Student: The target is a DsrE family protein from Betaproteobacteria.

Target sequence: MFAAAGWFAHAWLFAVPELDPASAYVLANAPASIDSGHVLVHVSTGGQEALGRALDEVEDLLRAARREGRALEVEIVANRSGIDLLEARGAPVAKRIAALRARYANLSLVACGQTLRRLAAGGRKVDLLPGTRVAPSALDEVVDRLRSGWVYVRV

Starting minibinder: MRRRRRRRRLRRIAELAALLAAQFAANPRITRRFRRRRGSPLARLFARFPRRQLRENLELLEEFLEQ

Modelled complex:
Amino acid sequence: MFAAAGWFAHAWLFAVPELDPASAYVLANAPASIDSGHVLVHVSTGGQEALGRALDEVEDLLRAARREGRALEVEIVANRSGIDLLEARGAPVAKRIAALRARYANLSLVACGQTLRRLAAGGRKVDLLPGTRVAPSALDEVVDRLRSGWVYVRV
Amino acid sequence: MRRRRRRRRLRRIAELAALLAAQFAANPRITRRFRRRRGSPLARLFARFPRRQLRENLELLEEFLEQ
């Protein structure tokens, strides 16, 4: 198991010779650079149940950190059908997110710009919740956060 | 223009793969940091079987390749 993980990391380093030096540095120093006080929650699946489960996990993280007096920053990044999480008119999800943000100042929302452009090209304009940031793409956002030591979680 | 954008995207996916592998290798240390706190949600998310974690990482890479 750990041998497979080591092989995977080794193979990727040799298979991608144009790996950016900053990313190579992060890979070589990953154990020291990972900061569990910053969590990126990636939501890529829509539907009432999947979005509810995603918010359950986010709420659990926020509640536990507050209960324990821990510093924590949570960012949700949504792409594909998970973008429905961030739709202003998507009740009851929109109401639930508003309630969470009213209680927790340490929750950020990020929409995948590539997803928004693809949907707009197909005739759907997503009206985003107030305060939602638009990243160039979910891929770029995830890579940039992981390079900064954020812990990646997919829900 | 299209080829340059595709090459950039593939490089970012390769970067993601390397970063996910690093997080996977560091998983026991992340879990240990949460052991002193009862039932940490983050520790629960990282307590998955390693084979399932690897599968989930591969599925994520496939997801971005399909975009």
């Amino acid at each position: 198991m750990f041998a497979a993980a080591g092989w995977f990391a080794h193979a990727w380093l040799f298979a991608v010779p144009e790996l950016d030096p900053a990313s190579a540095y992060v890979l070589a120093n990953a154990p020291a650079s990972i900061d569990s006080g910053h969590v990126l929650v990636h939501v890529s699946t829509g539907g009432q149940e999947a979005l509810g489960r995603a918010l359950d996990e986010v709420e659990d993280l926020l509640r536990a950190a507050r209960r324990e007096g821990r510093a924590l920053e949570v960012e949700i990044v949504a792409n594909r059908s998970g973008i429905d999480l961030l739709e202003a008119r998507g009740a009851p999800v929109a109401k639930r997110i508003a309630a969470l943000r009213a209680r927790y100042a340490n929750l950020s929302l990020v929409a995948c710009g590539q997803t928004l452009r693809r949907l707009a090209a197909g005739g759907r304009k997503v009206d985003l919740l107030p305060g939602t940031r638009v990243a160039p793409s979910a891929l770029d956002e995830v890579v940039d956060r992981l390079r900064s030591g954020w812990v990646y979680v997919r829900v | 223009m299209r080829r340059r954008r595709r090459r950039r995207r593939l490089r970012r996916i390769a970067e993601l793969a390397a970063l996910l592998a690093a997080q996977f290798a560091a998983n026991p240390r992340i879990t240990r940091r949460f052991r002193r706190r009862r039932g940490s949600p983050l520790a629960r998310l990282f307590a998955r079987f390693p084979r399932r974690q690897l599968r989930e990482n591969l599925e994520l890479l496939e997801e971005f390749l399909e975009q």

Every structure and binding effect here is computed, not measured.

The first variant changes binder arginine 44 to threonine and phenylalanine 64 to asparagine. Arg44 forms salt bridges with target Glu57 and Asp60; Phe64 touches target Ala138 and Leu139. Is binding preserved?

Tutor: No, predicted binding is greatly reduced. No reliable pose emerges, perhaps because charge pairing and hydrophobic contact disappear together.

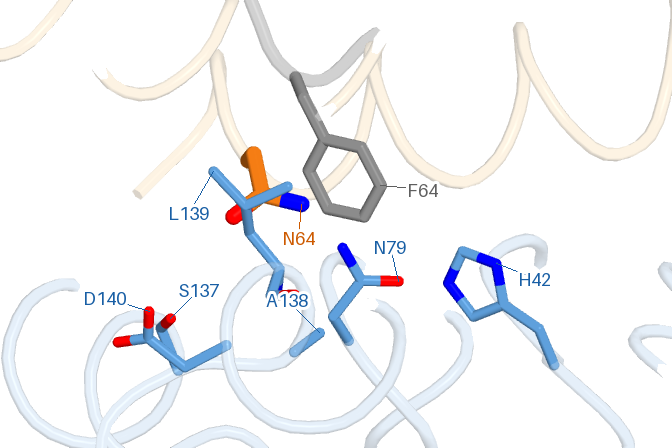
Phenylalanine 64 (gray) to asparagine (orange), overlaid on the parent pose beside target Ala138 and Leu139 (blue). Dashes in these pictures mark polar contacts in a single prediction; the discussion ignores those that don't recur across predictions.

Student: Next come arginine 12 to glutamine and glutamate 63 to proline. Arg12 pairs with target Asp140 and Asp144, Glu63 with target Arg80 and Arg154. Would this beat the parent sequence?

Tutor: Probably not; it is predicted to fall far short. Gln12 hydrogen-bonds to target Asp140, but those salt bridges vanish and the binder shifts. Proline may also distort its third helix.

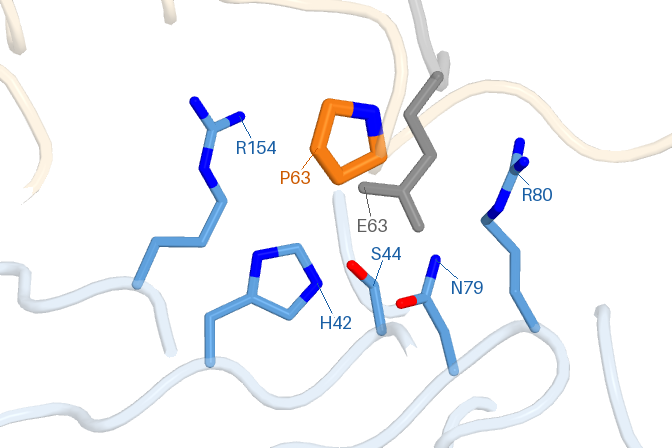
Glutamate 63 to proline, near target Asn79, Arg80 and Arg154.

Student: Leu58 touches target Phe8, and Leu60 target Tyr152 and Arg154. Is leucine 58 to isoleucine with leucine 60 to phenylalanine beneficial, detrimental or neutral?

Tutor: Strongly detrimental, as modelled. The binder moves, Ile58 meets target Trp12 and Phe14, and Phe60 only grazes target Arg154. The new shapes may fit poorly.

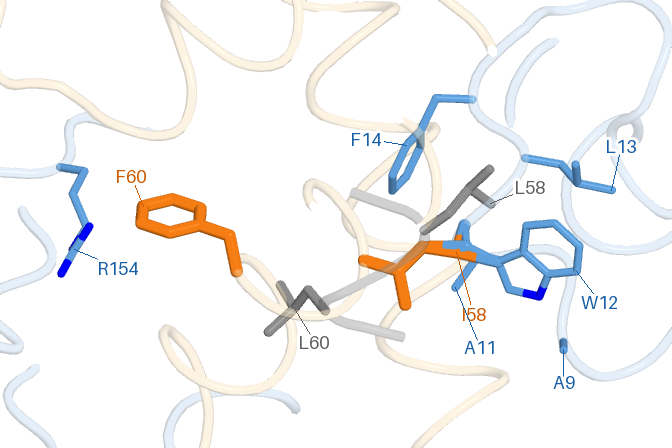
Leucine 58 to isoleucine and leucine 60 to phenylalanine, with target Trp12, Phe14 and Arg154.

Student: Arginine 12 to glutamate and glutamate 63 to lysine reverse the charges facing target Asp140 and Arg154. Does that weaken binding?

Tutor: Yes, sharply in the prediction, leaving no dependable pose. Like charges probably repel at both sites.

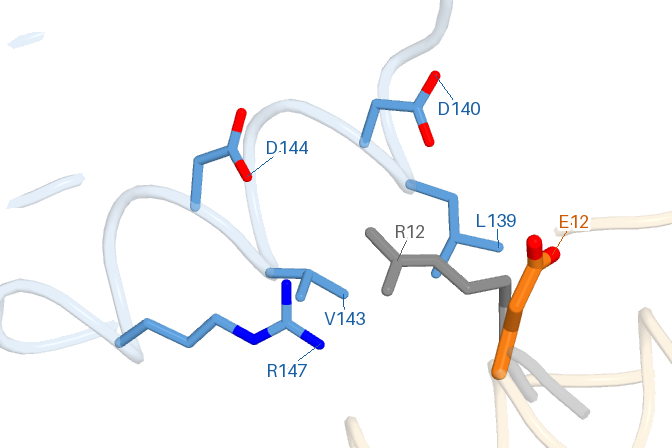
Arginine 12 to glutamate, near target Asp140 and Asp144.

Student: Arg33 grazes target Ile34, while Phe64 rests against target Ala138 and Leu139. Does arginine 33 to aspartate with phenylalanine 64 to tyrosine give a stronger partner?

Tutor: No, a weaker one is predicted. Asp33 brushes target Ser36, and Tyr64 keeps only target Leu139. Its hydroxyl may suit that nonpolar patch poorly.

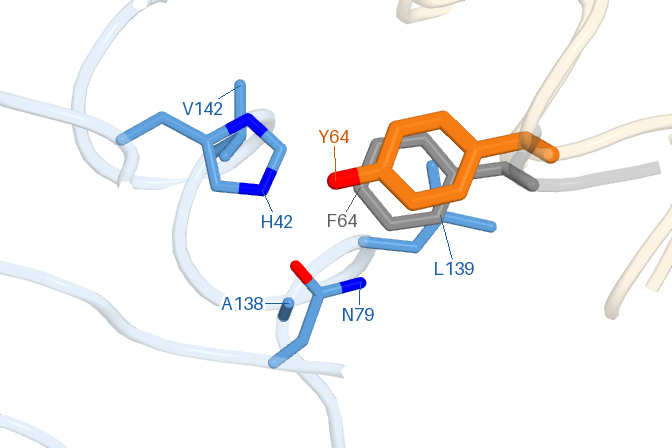
Phenylalanine 64 to tyrosine, beside target Ala138 and Leu139.

Student: Leu19 nestles among target Val26, Val143, Leu146 and Arg147; Ala22 skims target Ala30 and Ile34. Is binding preserved with leucine 19 to glutamate and alanine 22 to aspartate?

Tutor: No, predicted binding is reduced. The pose shifts and Asp22 has no lasting contact. Glu19 pairs with target Arg147 but loses the valines, suggesting that charge compensates poorly for hydrophobic packing here.

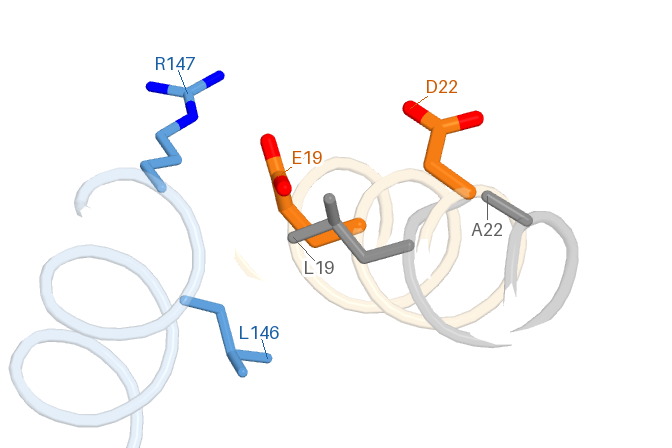
Leucine 19 to glutamate and alanine 22 to aspartate, with target Leu146 and Arg147.

Student: Ala17 touches target Trp12, and Ala22 lies near target Ala30. Would alanine 17 to methionine with alanine 22 to proline beat the parent sequence?

Tutor: Probably not; it falls far short in the prediction, with no trustworthy pose. Proline, lacking a backbone hydrogen-bond donor, may break the first helix.

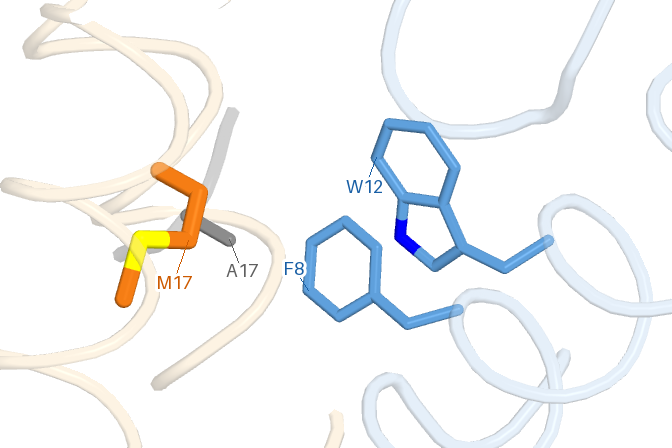
Alanine 17 to methionine, near target Phe8 and Trp12.

Student: How would you label asparagine 27 to isoleucine with glycine 39 to methionine? Neither original residue steadily touches the target.

Tutor: Beneficial, by prediction, so this becomes the parent sequence. Ile27 stays unengaged, but Met39 reaches from a loop to target Ala64, Ala65 and Arg70. Its flexible nonpolar chain plausibly fills unused space, though neither change is tested alone.

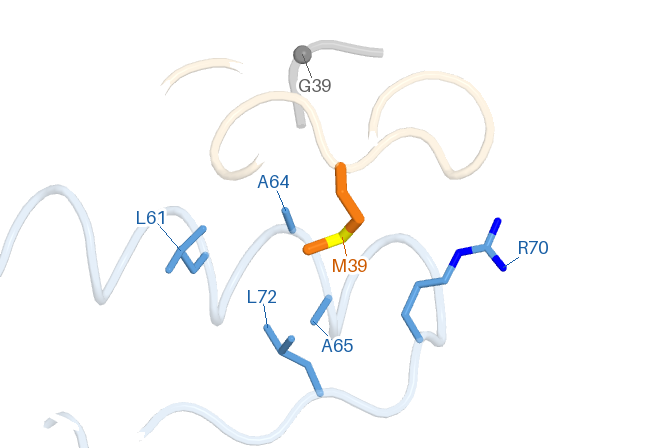
Glycine 39 to methionine, beside target Ala64, Ala65 and Arg70.

Student: Arg36 brushes target Arg70, and Arg38 pairs with target Glu68. Does arginine 36 to glutamine with arginine 38 to leucine weaken binding?

Tutor: Yes, as modelled. Gln36 has no stable contact and Leu38 hardly reaches target Glu68, so the lost salt bridge may be responsible.

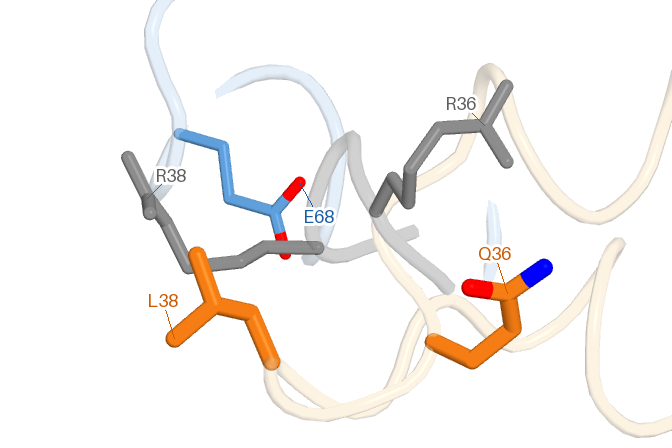
Arginine 38 to leucine and arginine 36 to glutamine, with target Glu68.

Student: Leu58 now lacks steady contact, while Glu63 engages target Arg80 and Arg154. Could you check whether leucine 58 to phenylalanine with glutamate 63 to leucine gives a stronger partner?

Tutor: It gives a weaker one, by prediction. Phe58 finds target His10 and Leu63 leans on target Arg80, perhaps too little to replace glutamate's polar bonds.

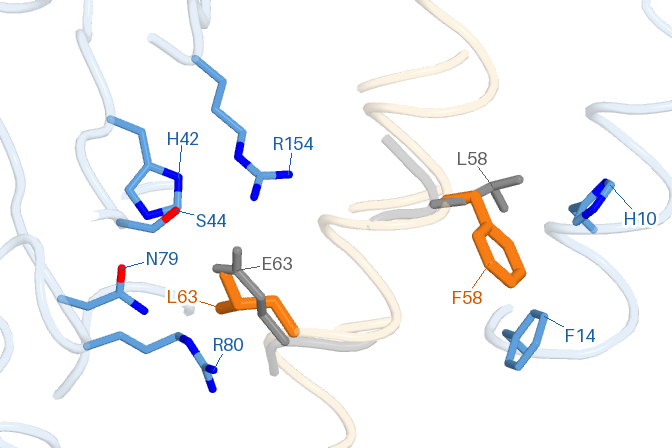
Glutamate 63 to leucine and leucine 58 to phenylalanine, with target His10, Arg80 and Arg154.

Student: Arg8 pairs with target Asp140, and Phe49 has no regular partner. Is binding preserved with arginine 8 to tyrosine and phenylalanine 49 to arginine?

Tutor: Preserved and improved, the prediction says, and both changes carry forward. Tyr8 lies against target Asp140 and hydrogen-bonds to it, while Arg49 remains free. Either the ring's packing or a more water-friendly loop could help.

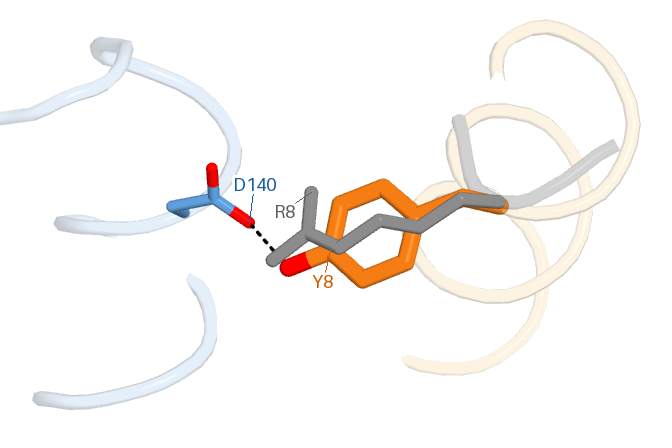
Arginine 8 to tyrosine, beside target Asp140.

Student: Ile13 touches target Leu139, and Met39 covers target Ala64, Ala65 and Arg70. Would isoleucine 13 to phenylalanine with methionine 39 to glutamine beat this parent sequence?

Tutor: Probably not; expected binding is far weaker. Phe13 switches to target Trp12, and Gln39 hydrogen-bonds to target Ser36 but leaves the alanines. Losing the original nonpolar contacts probably outweighs these gains.

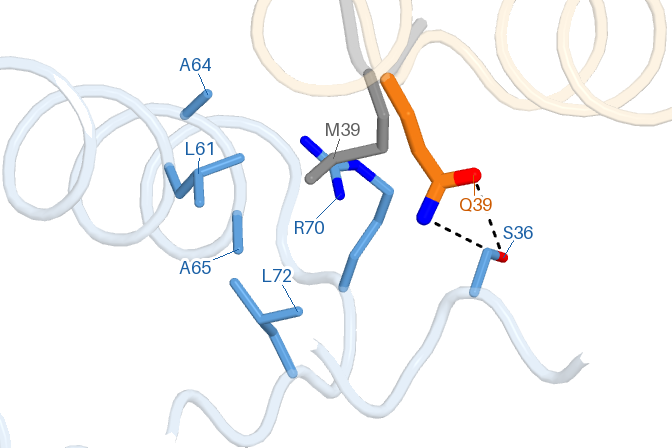
Methionine 39 to glutamine, near target Ser36, Ala64 and Arg70.

Student: Pro41 sits against target Asp60, Leu61 and Ala64; Leu58 remains unengaged. Which label fits proline 41 to glycine with leucine 58 to proline?

Tutor: Detrimental, with a large predicted loss. The binder shifts, Gly41 merely skims target Leu61, and Pro58 finds no partner. Glycine removes packing surface, and proline may disrupt the third helix.

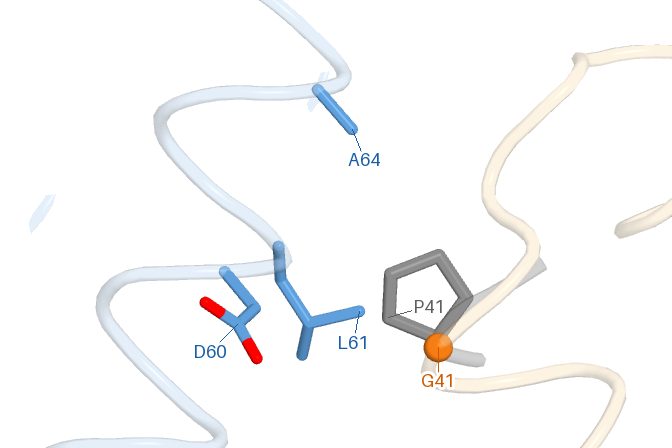
Proline 41 to glycine, beside target Asp60, Leu61 and Ala64.

Student: Leu45 contacts target Leu61 and Val153, and Phe64 target Ala138 and Leu139. Does leucine 45 to valine with phenylalanine 64 to isoleucine weaken binding?

Tutor: Yes, computed binding drops. Val45 retains only target Val153, and Ile64 only target Leu139. These smaller, beta-branched side chains probably reach less well.

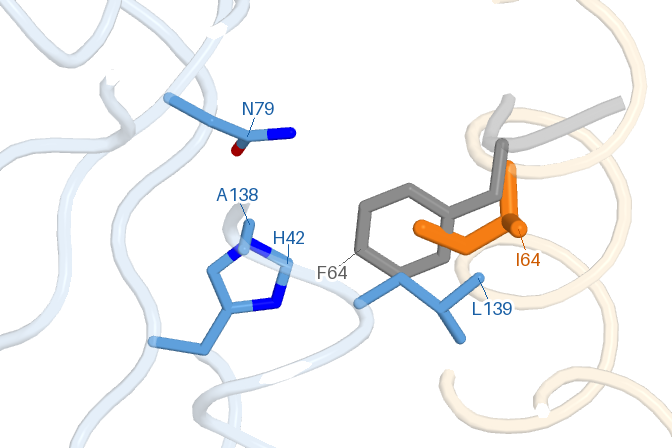
Phenylalanine 64 to isoleucine, near target Ala138 and Leu139.

Student: Leu19 still meets target Val26, Val143, Leu146 and Arg147, while Leu58 is free. Does leucine 19 to isoleucine with leucine 58 to valine make a stronger partner?

Tutor: No, a weaker one is expected. The pose shifts, Val58 stays free, and Ile19 loses the target valines, as glutamate does. Shape seems to matter alongside hydrophobicity.

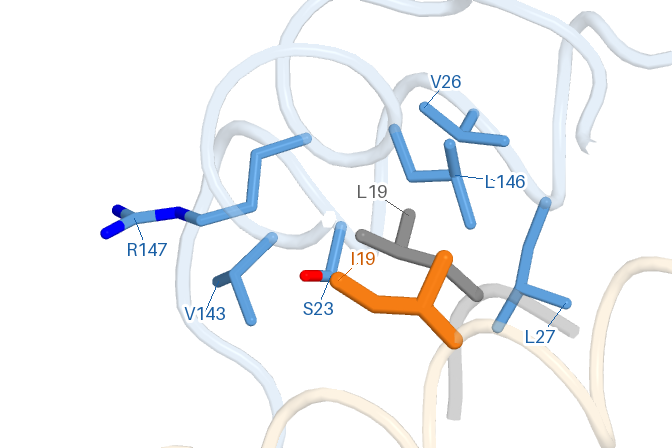
Leucine 19 to isoleucine, among target Val26, Val143, Leu146 and Arg147.

Student: Is binding preserved with leucine 58 to proline and glutamate 66 to alanine? Leu58 has no firm contact, and Glu66 just brushes target Arg80.

Tutor: No, modelled binding is greatly reduced. Contacts at these positions are unchanged and don't explain it, but the binder shifts, possibly because proline deforms its helix.

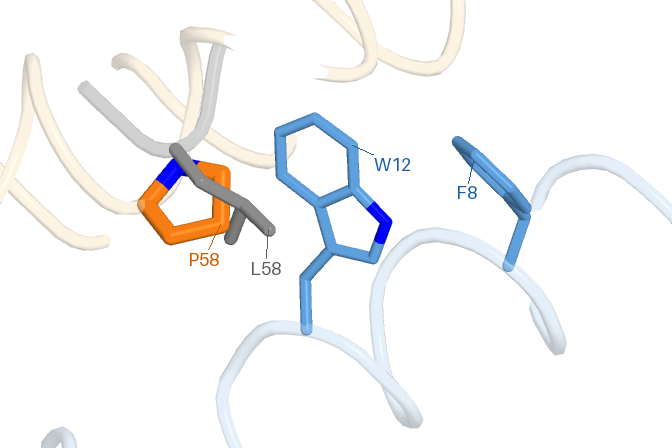
Leucine 58 to proline, with target Phe8 and Trp12.

Student: Ser40 has no steady partner, and Glu63 pairs with target Arg154. Would serine 40 to phenylalanine with glutamate 63 to tyrosine beat the parent sequence?

Tutor: Most likely, yes; predicted binding improves, and both changes are kept. Phe40 stays unengaged, Tyr63 rests against target Arg80, and binder Leu45 gains target Glu57 and Val155. An aromatic ring may suit arginine's flat charged group, though the credit cannot be divided.

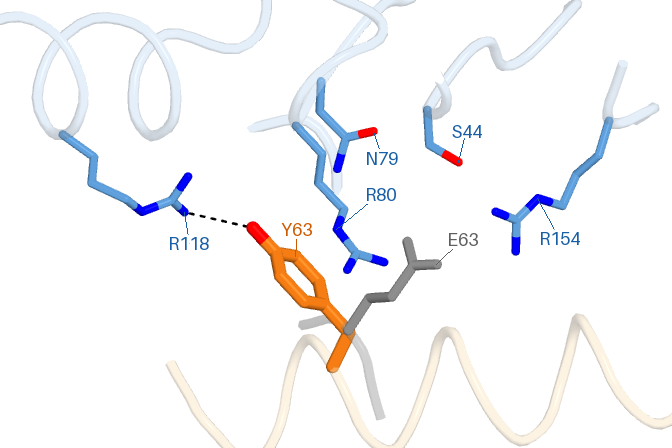
Glutamate 63 to tyrosine, near target Arg80 and Arg154.

Student: Ala47 lacks stable contact, and Leu60 now only grazes target His42, Tyr152 and Arg154. Choose a label for alanine 47 to aspartate with leucine 60 to tyrosine.

Tutor: Detrimental, and heavily so in the prediction. Tyr60 meets target His42 and Arg154, but binder Leu45 loses its recent gains. Asp47 remains free, and the contacts don't readily explain so large a drop.

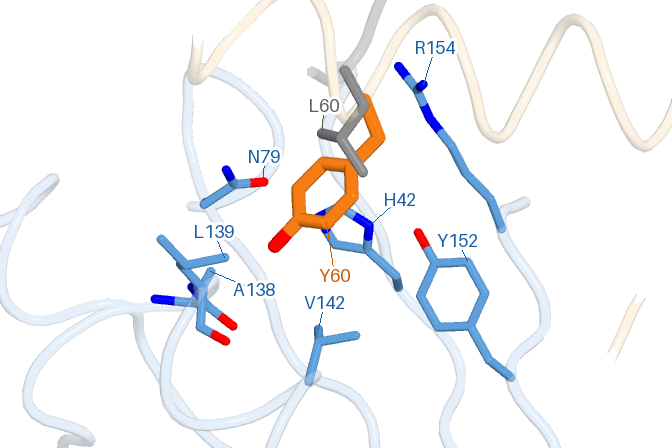
Leucine 60 to tyrosine, beside target His42, Tyr152 and Arg154.

Student: Pro41 touches target Asp60 and Ala64, and Tyr63 target Arg80. Does proline 41 to glycine with tyrosine 63 to glutamine give a stronger partner?

Tutor: No, a far weaker one is predicted. Gln63 keeps target Arg80 and hydrogen-bonds to target Asn79, but the pose shifts, Gly41 disengages, and binder Met39 loses target Ala64 and Arg70. Pro41 may help position the neighbouring loop.

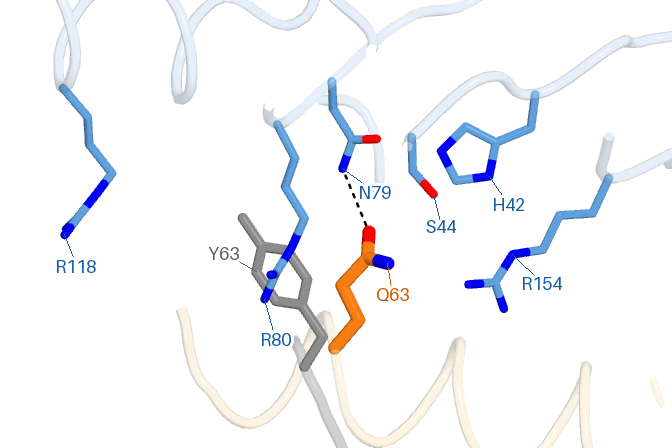
Tyrosine 63 to glutamine, near target Asn79 and Arg80.

Student: Which design is best overall?

Tutor: The one carrying Tyr8, Ile27, Met39, Phe40, Arg49 and Tyr63, predicted to bind far better than the start: MRRRRRRYRLRRIAELAALLAAQFAAIPRITRRFRRRRMFPLARLFARRPRRQLRENLELLEYFLEQ

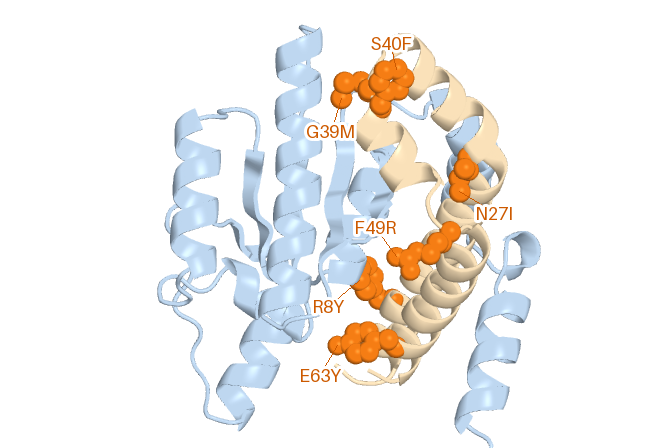
The final complex, with the target pale blue, the binder pale orange and the changed side chains as orange spheres.

Student: What does this target want from a binder?

Tutor: The changes all come in pairs, so individual preferences are inferences. Along the binder's first helix, the predictions favor Tyr8 and Arg12 facing target Asp140, and nonpolar Ile13, Leu16 and Leu19 covering the patch around target Leu139 and Val143.

In the binder's middle, they favor Met39 and Pro41 against target Ala64, hydrophobic Leu45 and Phe46 on target Val153, and arginines at 38 and 44 opposite target Glu68, Glu57 and Asp60. On the third helix, they favor aromatic rings: Tyr63 against target Arg80 and Phe64 against target Leu139.

They disfavor new prolines within helices, glycine at binder position 41, reversed charges at salt bridges, and smaller, more polar or differently branched side chains where hydrophobic ones already fit.